# Fitting an antibody to a charged face of an IS200-like transposase

Charged side chains are costly to pull out of water unless they find partners, while aromatic rings favor close nonpolar cover. This site, on a transposase IS200-like domain-containing protein from Acidobacteriota, posed both problems, mixing lysine, arginine and acidic residues with aromatics across helices and loops.

Target sequence: MSIRVYSEINLHITWHTKDSLPFINAELRPKLYAFVKNKIVETDGVFFHGIGGIETHVHIAVSVRPSLHLDEWIGQLKGSSSYAMGKRLQWQHGYGVVSFGTRDLPWVLDYIKNQEEHHKRGLIHERLERIGE

Starting antibody Fv: VH: EVQLLESGGGLVQPGGSLRLSCAASGFRFSYYHMDWVRQAPGKGLEWVSGINDDEDIKVYADSVKGRFTISRDNSKNTLYLQMNSLRAEDTAVYYCTRWSFGDDYERPVWGQGTTVTVSS VL: DIQMTQSPSSLSASVGDRVTITCQASQDVISNLNWYQQKPGKAPKLLIYDASKLQTGVPSRFSGSGSGTDFTFTISSLQPEDIATYYCQQDDTHKQTFGGGTKVEIK

Co-folded model of the target and the binder:
Amino acid sequence: MSIRVYSEINLHITWHTKDSLPFINAELRPKLYAFVKNKIVETDGVFFHGIGGIETHVHIAVSVRPSLHLDEWIGQLKGSSSYAMGKRLQWQHGYGVVSFGTRDLPWVLDYIKNQEEHHKRGLIHERLERIGE
Amino acid sequence: EVQLLESGGGLVQPGGSLRLSCAASGFRFSYYHMDWVRQAPGKGLEWVSGINDDEDIKVYADSVKGRFTISRDNSKNTLYLQMNSLRAEDTAVYYCTRWSFGDDYERPVWGQGTTVTVSS
Amino acid sequence: DIQMTQSPSSLSASVGDRVTITCQASQDVISNLNWYQQKPGKAPKLLIYDASKLQTGVPSRFSGSGSGTDFTFTISSLQPEDIATYYCQQDDTHKQTFGGGTKVEIK
Repeated sequence: MSIRVYSEINLHITWHTKDSLPFINAELRPKLYAFVKNKIVETDGVFFHGIGGIETHVHIAVSVRPSLHLDEWIGQLKGSSSYAMGKRLQWQHGYGVVSFGTRDLPWVLDYIKNQEEHHKRGLIHERLERIGE
Repeated sequence: EVQLLESGGGLVQPGGSLRLSCAASGFRFSYYHMDWVRQAPGKGLEWVSGINDDEDIKVYADSVKGRFTISRDNSKNTLYLQMNSLRAEDTAVYYCTRWSFGDDYERPVWGQGTTVTVSS
Repeated sequence: DIQMTQSPSSLSASVGDRVTITCQASQDVISNLNWYQQKPGKAPKLLIYDASKLQTGVPSRFSGSGSGTDFTFTISSLQPEDIATYYCQQDDTHKQTFGGGTKVEIK
């Protein structure tokens, strides 16, 4: 029996490799992205939209149910991905999460997809790149 | 409080089998990768095997590969080590260990150990 | 596999002495090296992680340093309760490995 709840919660999530070391090289990147995508798709209450990044961090767009334990889920996702990639890939403590409206989803996905280009040219979006205080 | 309780150790003849269990409590077991570490009498620590949270990645020390199988039942918060074709050099205290999830690296938790003796 | 060479295998020192233990990895483990204390009949206790970070609740007389392949563990002023065997351990890969241990005694 479903609960009568309408929710429209879209999140952009980002986190960095430990000490911003460039661990996510060309060989590892597709394996990491496939793993993270599959892990998200398996998670009840989370709907995957996209993943991207450069050698030092990832960006993920999802929609979530209000009941998701966000902090714990992000922790599991980071830890599980580090282990699956052989443990040498370690994540920096912390993450950035910001919400966005559904009308902005195409723009957010384009930003995520073109991460390498944006960082090469210094065309970064401060709100989406922010981690911690 | 976080607890890991190993059981299933005992005396077994060479070539025999044992199954070790580790009952976990006080944390969300299904989120953590887990390891077995052993220590032979009077010797140092030796890593034996590891398993990820979803049980789809299992790794083994060369000394036990093909003879030992690590597994877990996340619905029962239990880690297992099936040990087959046991040898005298497998005699040790076996520790269940919990390692970090996420970006938290500072708290491996160790059980109190269970003793396996392989002797004629 | 990454081999961990720990020295010395044993040492004897007086209360208040500075104690130094070294650990060498056969390949670069960056800072993915931990130090444990083990007393007889007990499970190992983590003291230092990430080469140099002090675990919560561990006295500040314990410290670690190094990166890459060469690591050092120090007890700045040895206390009677520090009688134990100390192990280094790399966790850079799934196949973790431990050093051979250093037995520390009071003379």

All structures were computer models, and all effects on binding were predicted from them rather than measured. The prefixes H: and L: mark the antibody's heavy and light chains, each numbered sequentially; unprefixed residues belong to the target. Each variant was built on and compared with the incumbent, the best design up to that point.

## 1. H:Tyr31Leu

In CDR-H1, H:Tyr31 lay against Glu72 and Gln76 on a target helix. With leucine there, the variant ranked worse and was dropped. Leucine touched only Gln76, suggesting that it covered the helix less well than the ring. H:Asp53 also lost its bonds to Lys39 and Gln76, although H:Asp56 picked up the lysine.

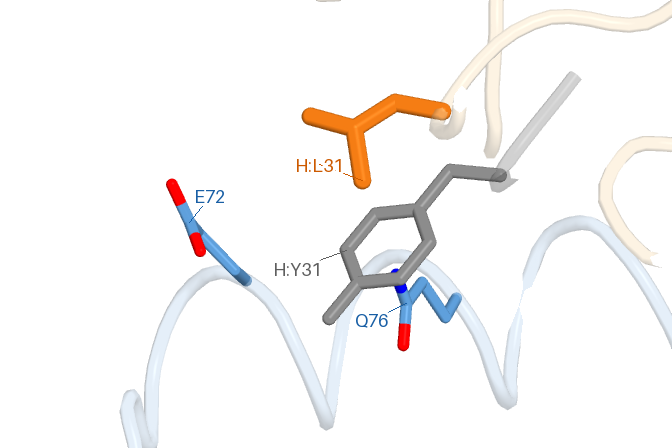
H:Tyr31Leu beside Glu72 and Gln76, with the old side chain gray, the new one orange and target residues blue. Throughout, dashed lines are the polar contacts of just the one model drawn; a bond that most other predictions lack is treated as absent in the text.

## 2. H:Asn52Leu and H:Tyr105His

H:Asn52 in CDR-H2 contacted Tyr83, and H:Tyr105 in CDR-H3 rested on Gln90. The double substitution outperformed the starting design in silico and became the incumbent.

H:Leu52 reached Phe35 and Ser80 as well as Tyr83, while H:His105 only grazed His93. Elsewhere, hydrogen bonds formed to Gln76 and Lys18, and one to Ser80 disappeared. A nonpolar side chain between aromatic neighbors plausibly helped, but neither substitution was tested alone.

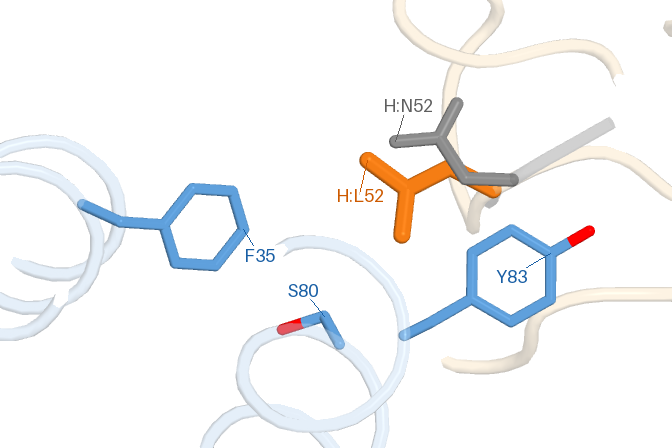
H:Asn52Leu with Phe35, Ser80 and Tyr83.

## 3. L:Ile30Arg

Arginine replaced L:Ile30, a CDR-L1 residue touching Phe23 and Arg88. The predicted effect was about neutral, so isoleucine stayed. The arginine lay along Arg88 and hydrogen-bonded to its backbone. That gain may have been offset by the adjacent positive charges and by lost contacts, including those to Phe23 and Lys18.

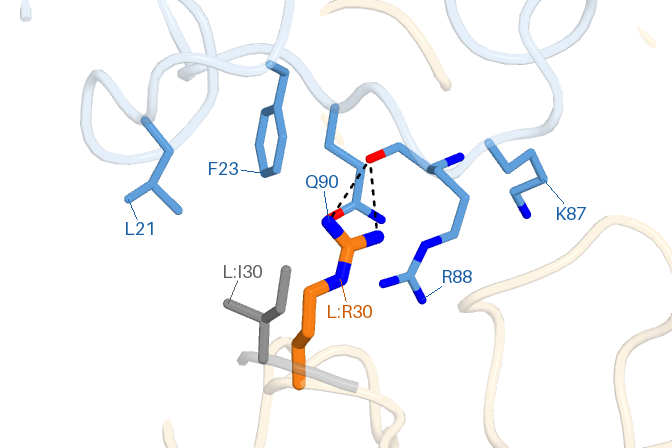
L:Ile30Arg near Phe23, Lys87 and Arg88.

## 4. H:Arg28Lys and H:Ile51Thr

H:Arg28 in CDR-H1 leaned on His69 and formed a salt bridge with Glu72; H:Ile51 in CDR-H2 bonded to Tyr83 through its backbone. The variant underperformed in silico and was set aside.

Threonine kept the backbone bond, but lysine scarcely reached Glu72, and H:Ser30 lost its bond to Gln76. Arginine's longer reach and flat charged group may have mattered, although a cost from threonine could not be excluded.

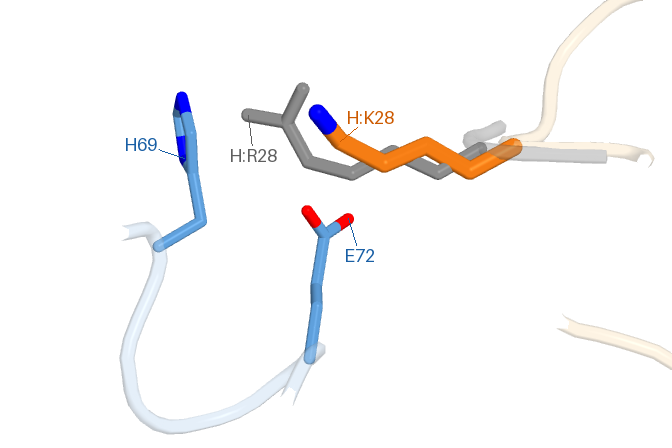
H:Arg28Lys with His69 and Glu72.

## 5. H:Tyr31Gly and H:Gly50Met

In the incumbent, H:Tyr31 covered Glu72, Trp73 and Gln76, while H:Gly50 in CDR-H2 just brushed Tyr83. The predicted effect of replacing both was strongly negative, and neither change was kept. The variant could not be placed reliably on the target, so its contacts were unknown. Removing the ring or crowding the space around H:Gly50 could each have contributed.

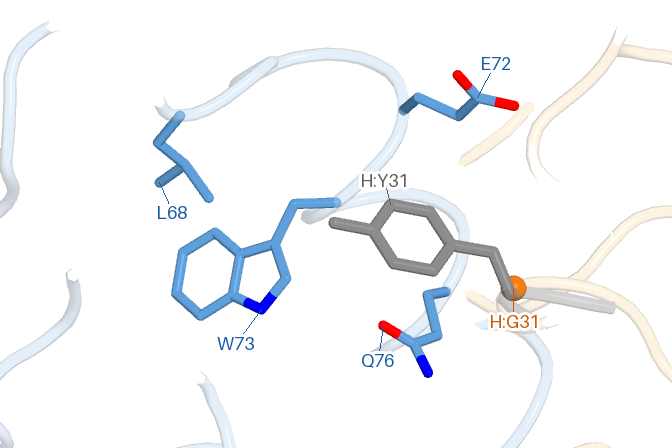
H:Tyr31Gly laid onto the incumbent's pose, with Leu68, Glu72, Trp73 and Gln76.

## 6. L:Asn32Trp and L:Gln96Tyr

L:Asn32 in CDR-L1 hydrogen-bonded to Lys18, and L:Gln96 in CDR-L3 made marginal contact with Lys87. This variant ranked better, and both substitutions were carried forward.

Tryptophan spread across Lys18, Leu21, Phe23, Arg88 and Gln90 and bonded to the Arg88 backbone. An indole offers a broad nonpolar face and a hydrogen-bond donor, which probably suited this patch. L:Tyr96 remained peripheral, but L:Asp91 gained a salt bridge with Lys87, so the credit could not be assigned to tryptophan alone.

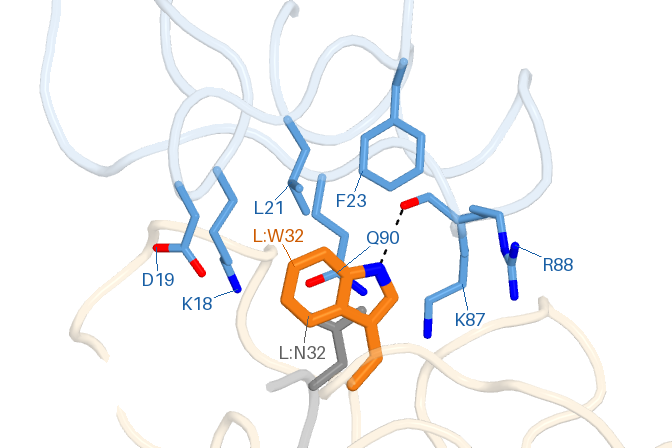
L:Asn32Trp among Lys18, Leu21, Phe23, Arg88 and Gln90.

## 7. L:Trp32Phe and L:His94Phe

Phenylalanine replaced both that broadly packed tryptophan and L:His94 in CDR-L3, which touched Tyr83 and Lys87 and bonded to the Tyr83 backbone. The result ranked far worse than the incumbent, which stood.

L:Phe32 no longer reached Lys18 or Leu21, while L:Phe94 lay against Tyr83, Gly86 and Lys87. Phenylalanine's side chain lacks a hydrogen-bond donor, and losing both bonds to the target backbone likely added to the cost.

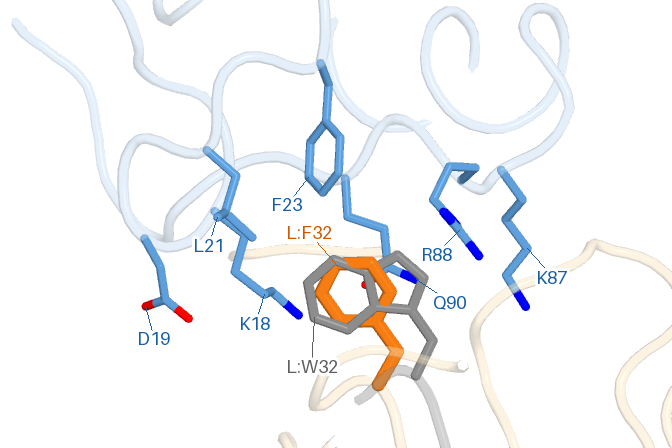
L:Trp32Phe with Lys18, Leu21, Phe23, Arg88 and Gln90.

## 8. H:Tyr31Trp and L:Asp92Ser

H:Tyr31 still covered Glu72, Trp73 and Gln76. L:Asp92 in CDR-L3 held Arg88 through packing, a salt bridge and a bond between backbones. Together the substitutions had a negative predicted effect and were discarded.

Tryptophan reached the same residues as tyrosine, whereas serine retained only the backbone bond. The lost charge pair was a plausible cause, even though L:Asp28 formed its own bridge to Arg88.

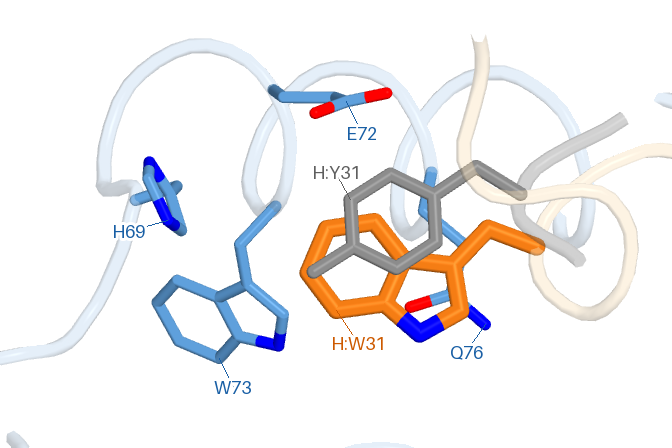
H:Tyr31Trp beside His69, Glu72, Trp73 and Gln76.

## 9. H:Ile51Trp and L:Asp92Gln

This variant enlarged H:Ile51, whose backbone bonded to Tyr83, and neutralized L:Asp92, the partner of Arg88. It underperformed severely in silico, leaving the incumbent in place. Modelling gave no dependable arrangement of the complex, so contacts could not explain the result. Distortion of CDR-H2 and loss of the salt bridge were both possibilities.

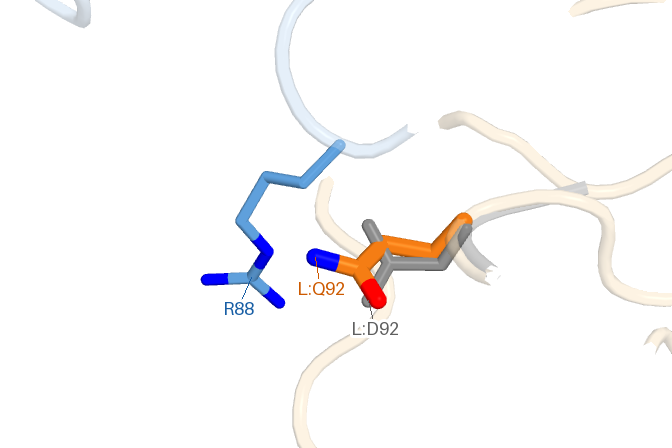
L:Asp92Gln laid onto the incumbent's pose, next to Arg88.

## 10. H:Asp53Ser and L:Asp91Thr

H:Asp53 in CDR-H2 paired with Lys39 and bonded to Gln76; L:Asp91 in CDR-L3 paired with Lys87 and bonded through its backbone to Gln90. Without these acids the design ranked far worse and was not retained.

Those hydrogen bonds survived, but both salt bridges vanished, suggesting that hydroxyl groups were poor substitutes for charge. H:Asp56 took up Lys39 and H:His33 reached Gly79, while heavy-chain contacts with Phe35, Tyr83 and Gln92 were lost.

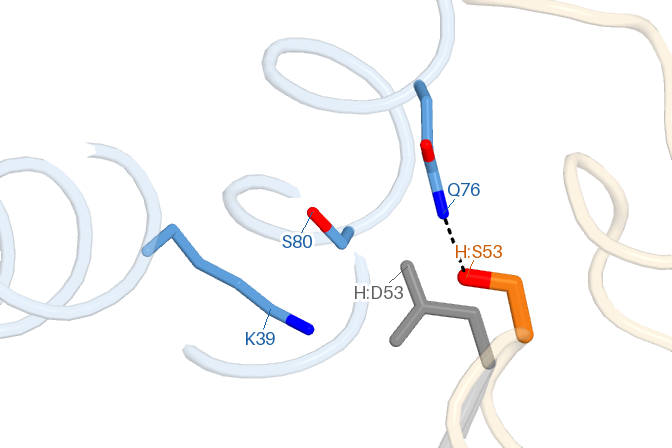
H:Asp53Ser with Lys39, Gln76 and Ser80.

## 11. H:Gly50Asp and L:Asp92His

H:Gly50 hardly met Tyr83, whereas L:Asp92 engaged Arg88 closely. Substituting both had a large negative predicted effect, and the incumbent remained.

H:Asp50 gained packing and hydrogen bonds with Tyr83, but L:His92 left Arg88 and merely skimmed Lys87 and Gln90. CDR-L1 also lost contacts with Arg88 and Phe23. Disruption around Arg88, the cost of burying a new acid, or both may have outweighed the gains.

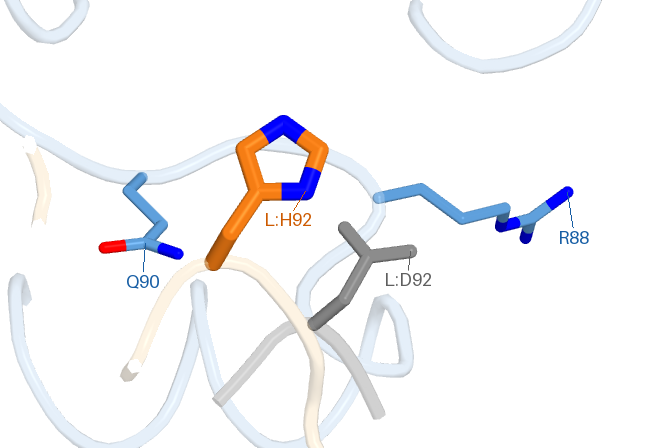
L:Asp92His beside Arg88 and Gln90.

## 12. L:His94Asn

L:His94, which bonded to the Tyr83 backbone and touched Tyr83 and Lys87, became asparagine. The predicted effect was positive, making this variant the incumbent. Asparagine kept the bond and the packing at Tyr83 but gave up Lys87. No added contact explained the gain; a smaller donor may simply have fitted more comfortably.

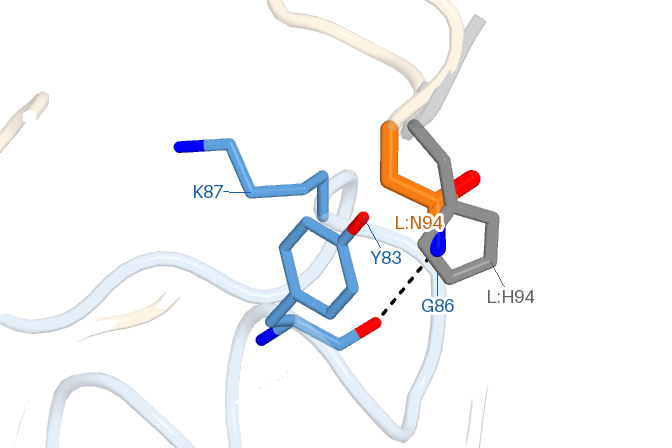
L:His94Asn with Tyr83, Gly86 and Lys87.

## 13. H:Phe101Asn

H:Phe101 in CDR-H3 sat against Glu72 and Gly75. An asparagine there ranked about level with the incumbent and was not adopted. It kept Gly75, lost Glu72 and gained a backbone-to-backbone bond with Gly79, apparently an even exchange of packing for hydrogen bonding.

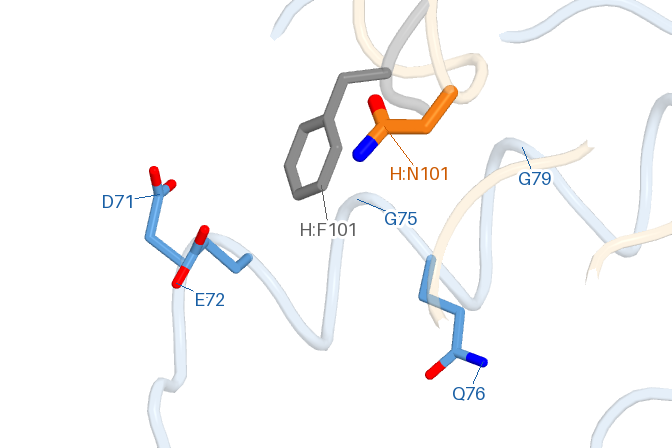
H:Phe101Asn near Glu72, Gly75 and Gly79.

## 14. H:His33Ile

Isoleucine replaced H:His33, a CDR-H1 residue resting on Tyr83. The ranking was essentially unchanged, and histidine was retained. Isoleucine also met Tyr83, with new contacts elsewhere to Glu72 and Gln90. The position seemed to supply packing that either side chain could provide.

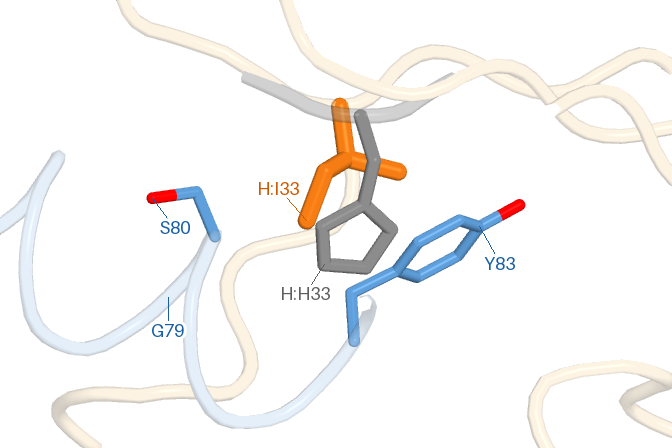
H:His33Ile with Gly79, Ser80 and Tyr83.

## 15. L:Ile30Arg

L:Ile30, still touching Phe23 and Arg88, again became arginine, now with L:Trp32 nearby. This time the variant underperformed in silico and was dropped.

Arginine bonded to the Lys87 backbone but lost isoleucine's packing. L:Trp32 lost its Leu21 contact, and both it and L:Asp28 lost bonds to Arg88. A previously neutral substitution probably became costly because it disturbed the new neighbor.

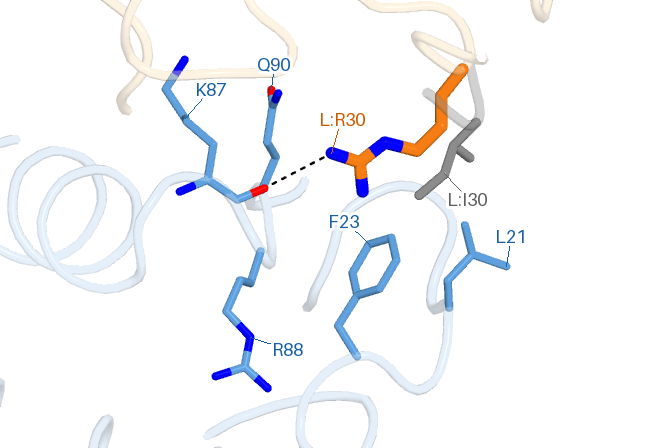
L:Ile30Arg among Leu21, Phe23, Lys87, Arg88 and Gln90.

## The resulting design and the target's preferences

Variant 12 was best overall and ranked far better than the start, with a confidently modelled interface. It carried H:Asn52Leu, H:Tyr105His, L:Asn32Trp, L:Gln96Tyr and L:His94Asn.

Final sequence: VH: EVQLLESGGGLVQPGGSLRLSCAASGFRFSYYHMDWVRQAPGKGLEWVSGILDDEDIKVYADSVKGRFTISRDNSKNTLYLQMNSLRAEDTAVYYCTRWSFGDDHERPVWGQGTTVTVSS VL: DIQMTQSPSSLSASVGDRVTITCQASQDVISWLNWYQQKPGKAPKLLIYDASKLQTGVPSRFSGSGSGTDFTFTISSLQPEDIATYYCQQDDTNKYTFGGGTKVEIK

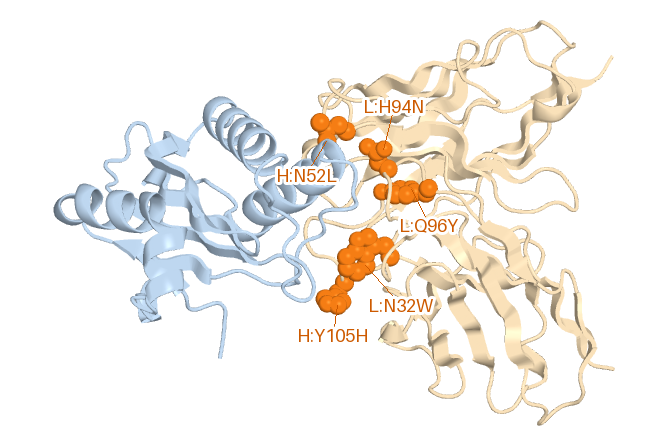
The final complex, with the target pale blue, the binder pale orange and side chains differing from the start as orange spheres.

Along the target's helices, the predictions favored H:Arg28 at Glu72, H:Tyr31 across Glu72, Trp73 and Gln76, and nonpolar H:Leu52 between Phe35 and Tyr83. At the loops, they favored L:Ile30 and the large aromatic donor L:Trp32 around Phe23, with the compact donor L:Asn94 at the Tyr83 backbone. The preferred designs also kept acids opposite basic residues: H:Asp53 at Lys39, L:Asp91 at Lys87 and L:Asp92 at Arg88. H:His33 and H:Phe101 each tolerated the replacement tried.

The predictions disfavored neutralizing those acids, shrinking H:Tyr31, removing donors to the target backbone, placing arginine at L:30 beside the tryptophan, and replacing H:Gly50 or H:Ile51. Most of these preferences came from paired substitutions; only those at H:31, L:30 and L:94 had support from single changes.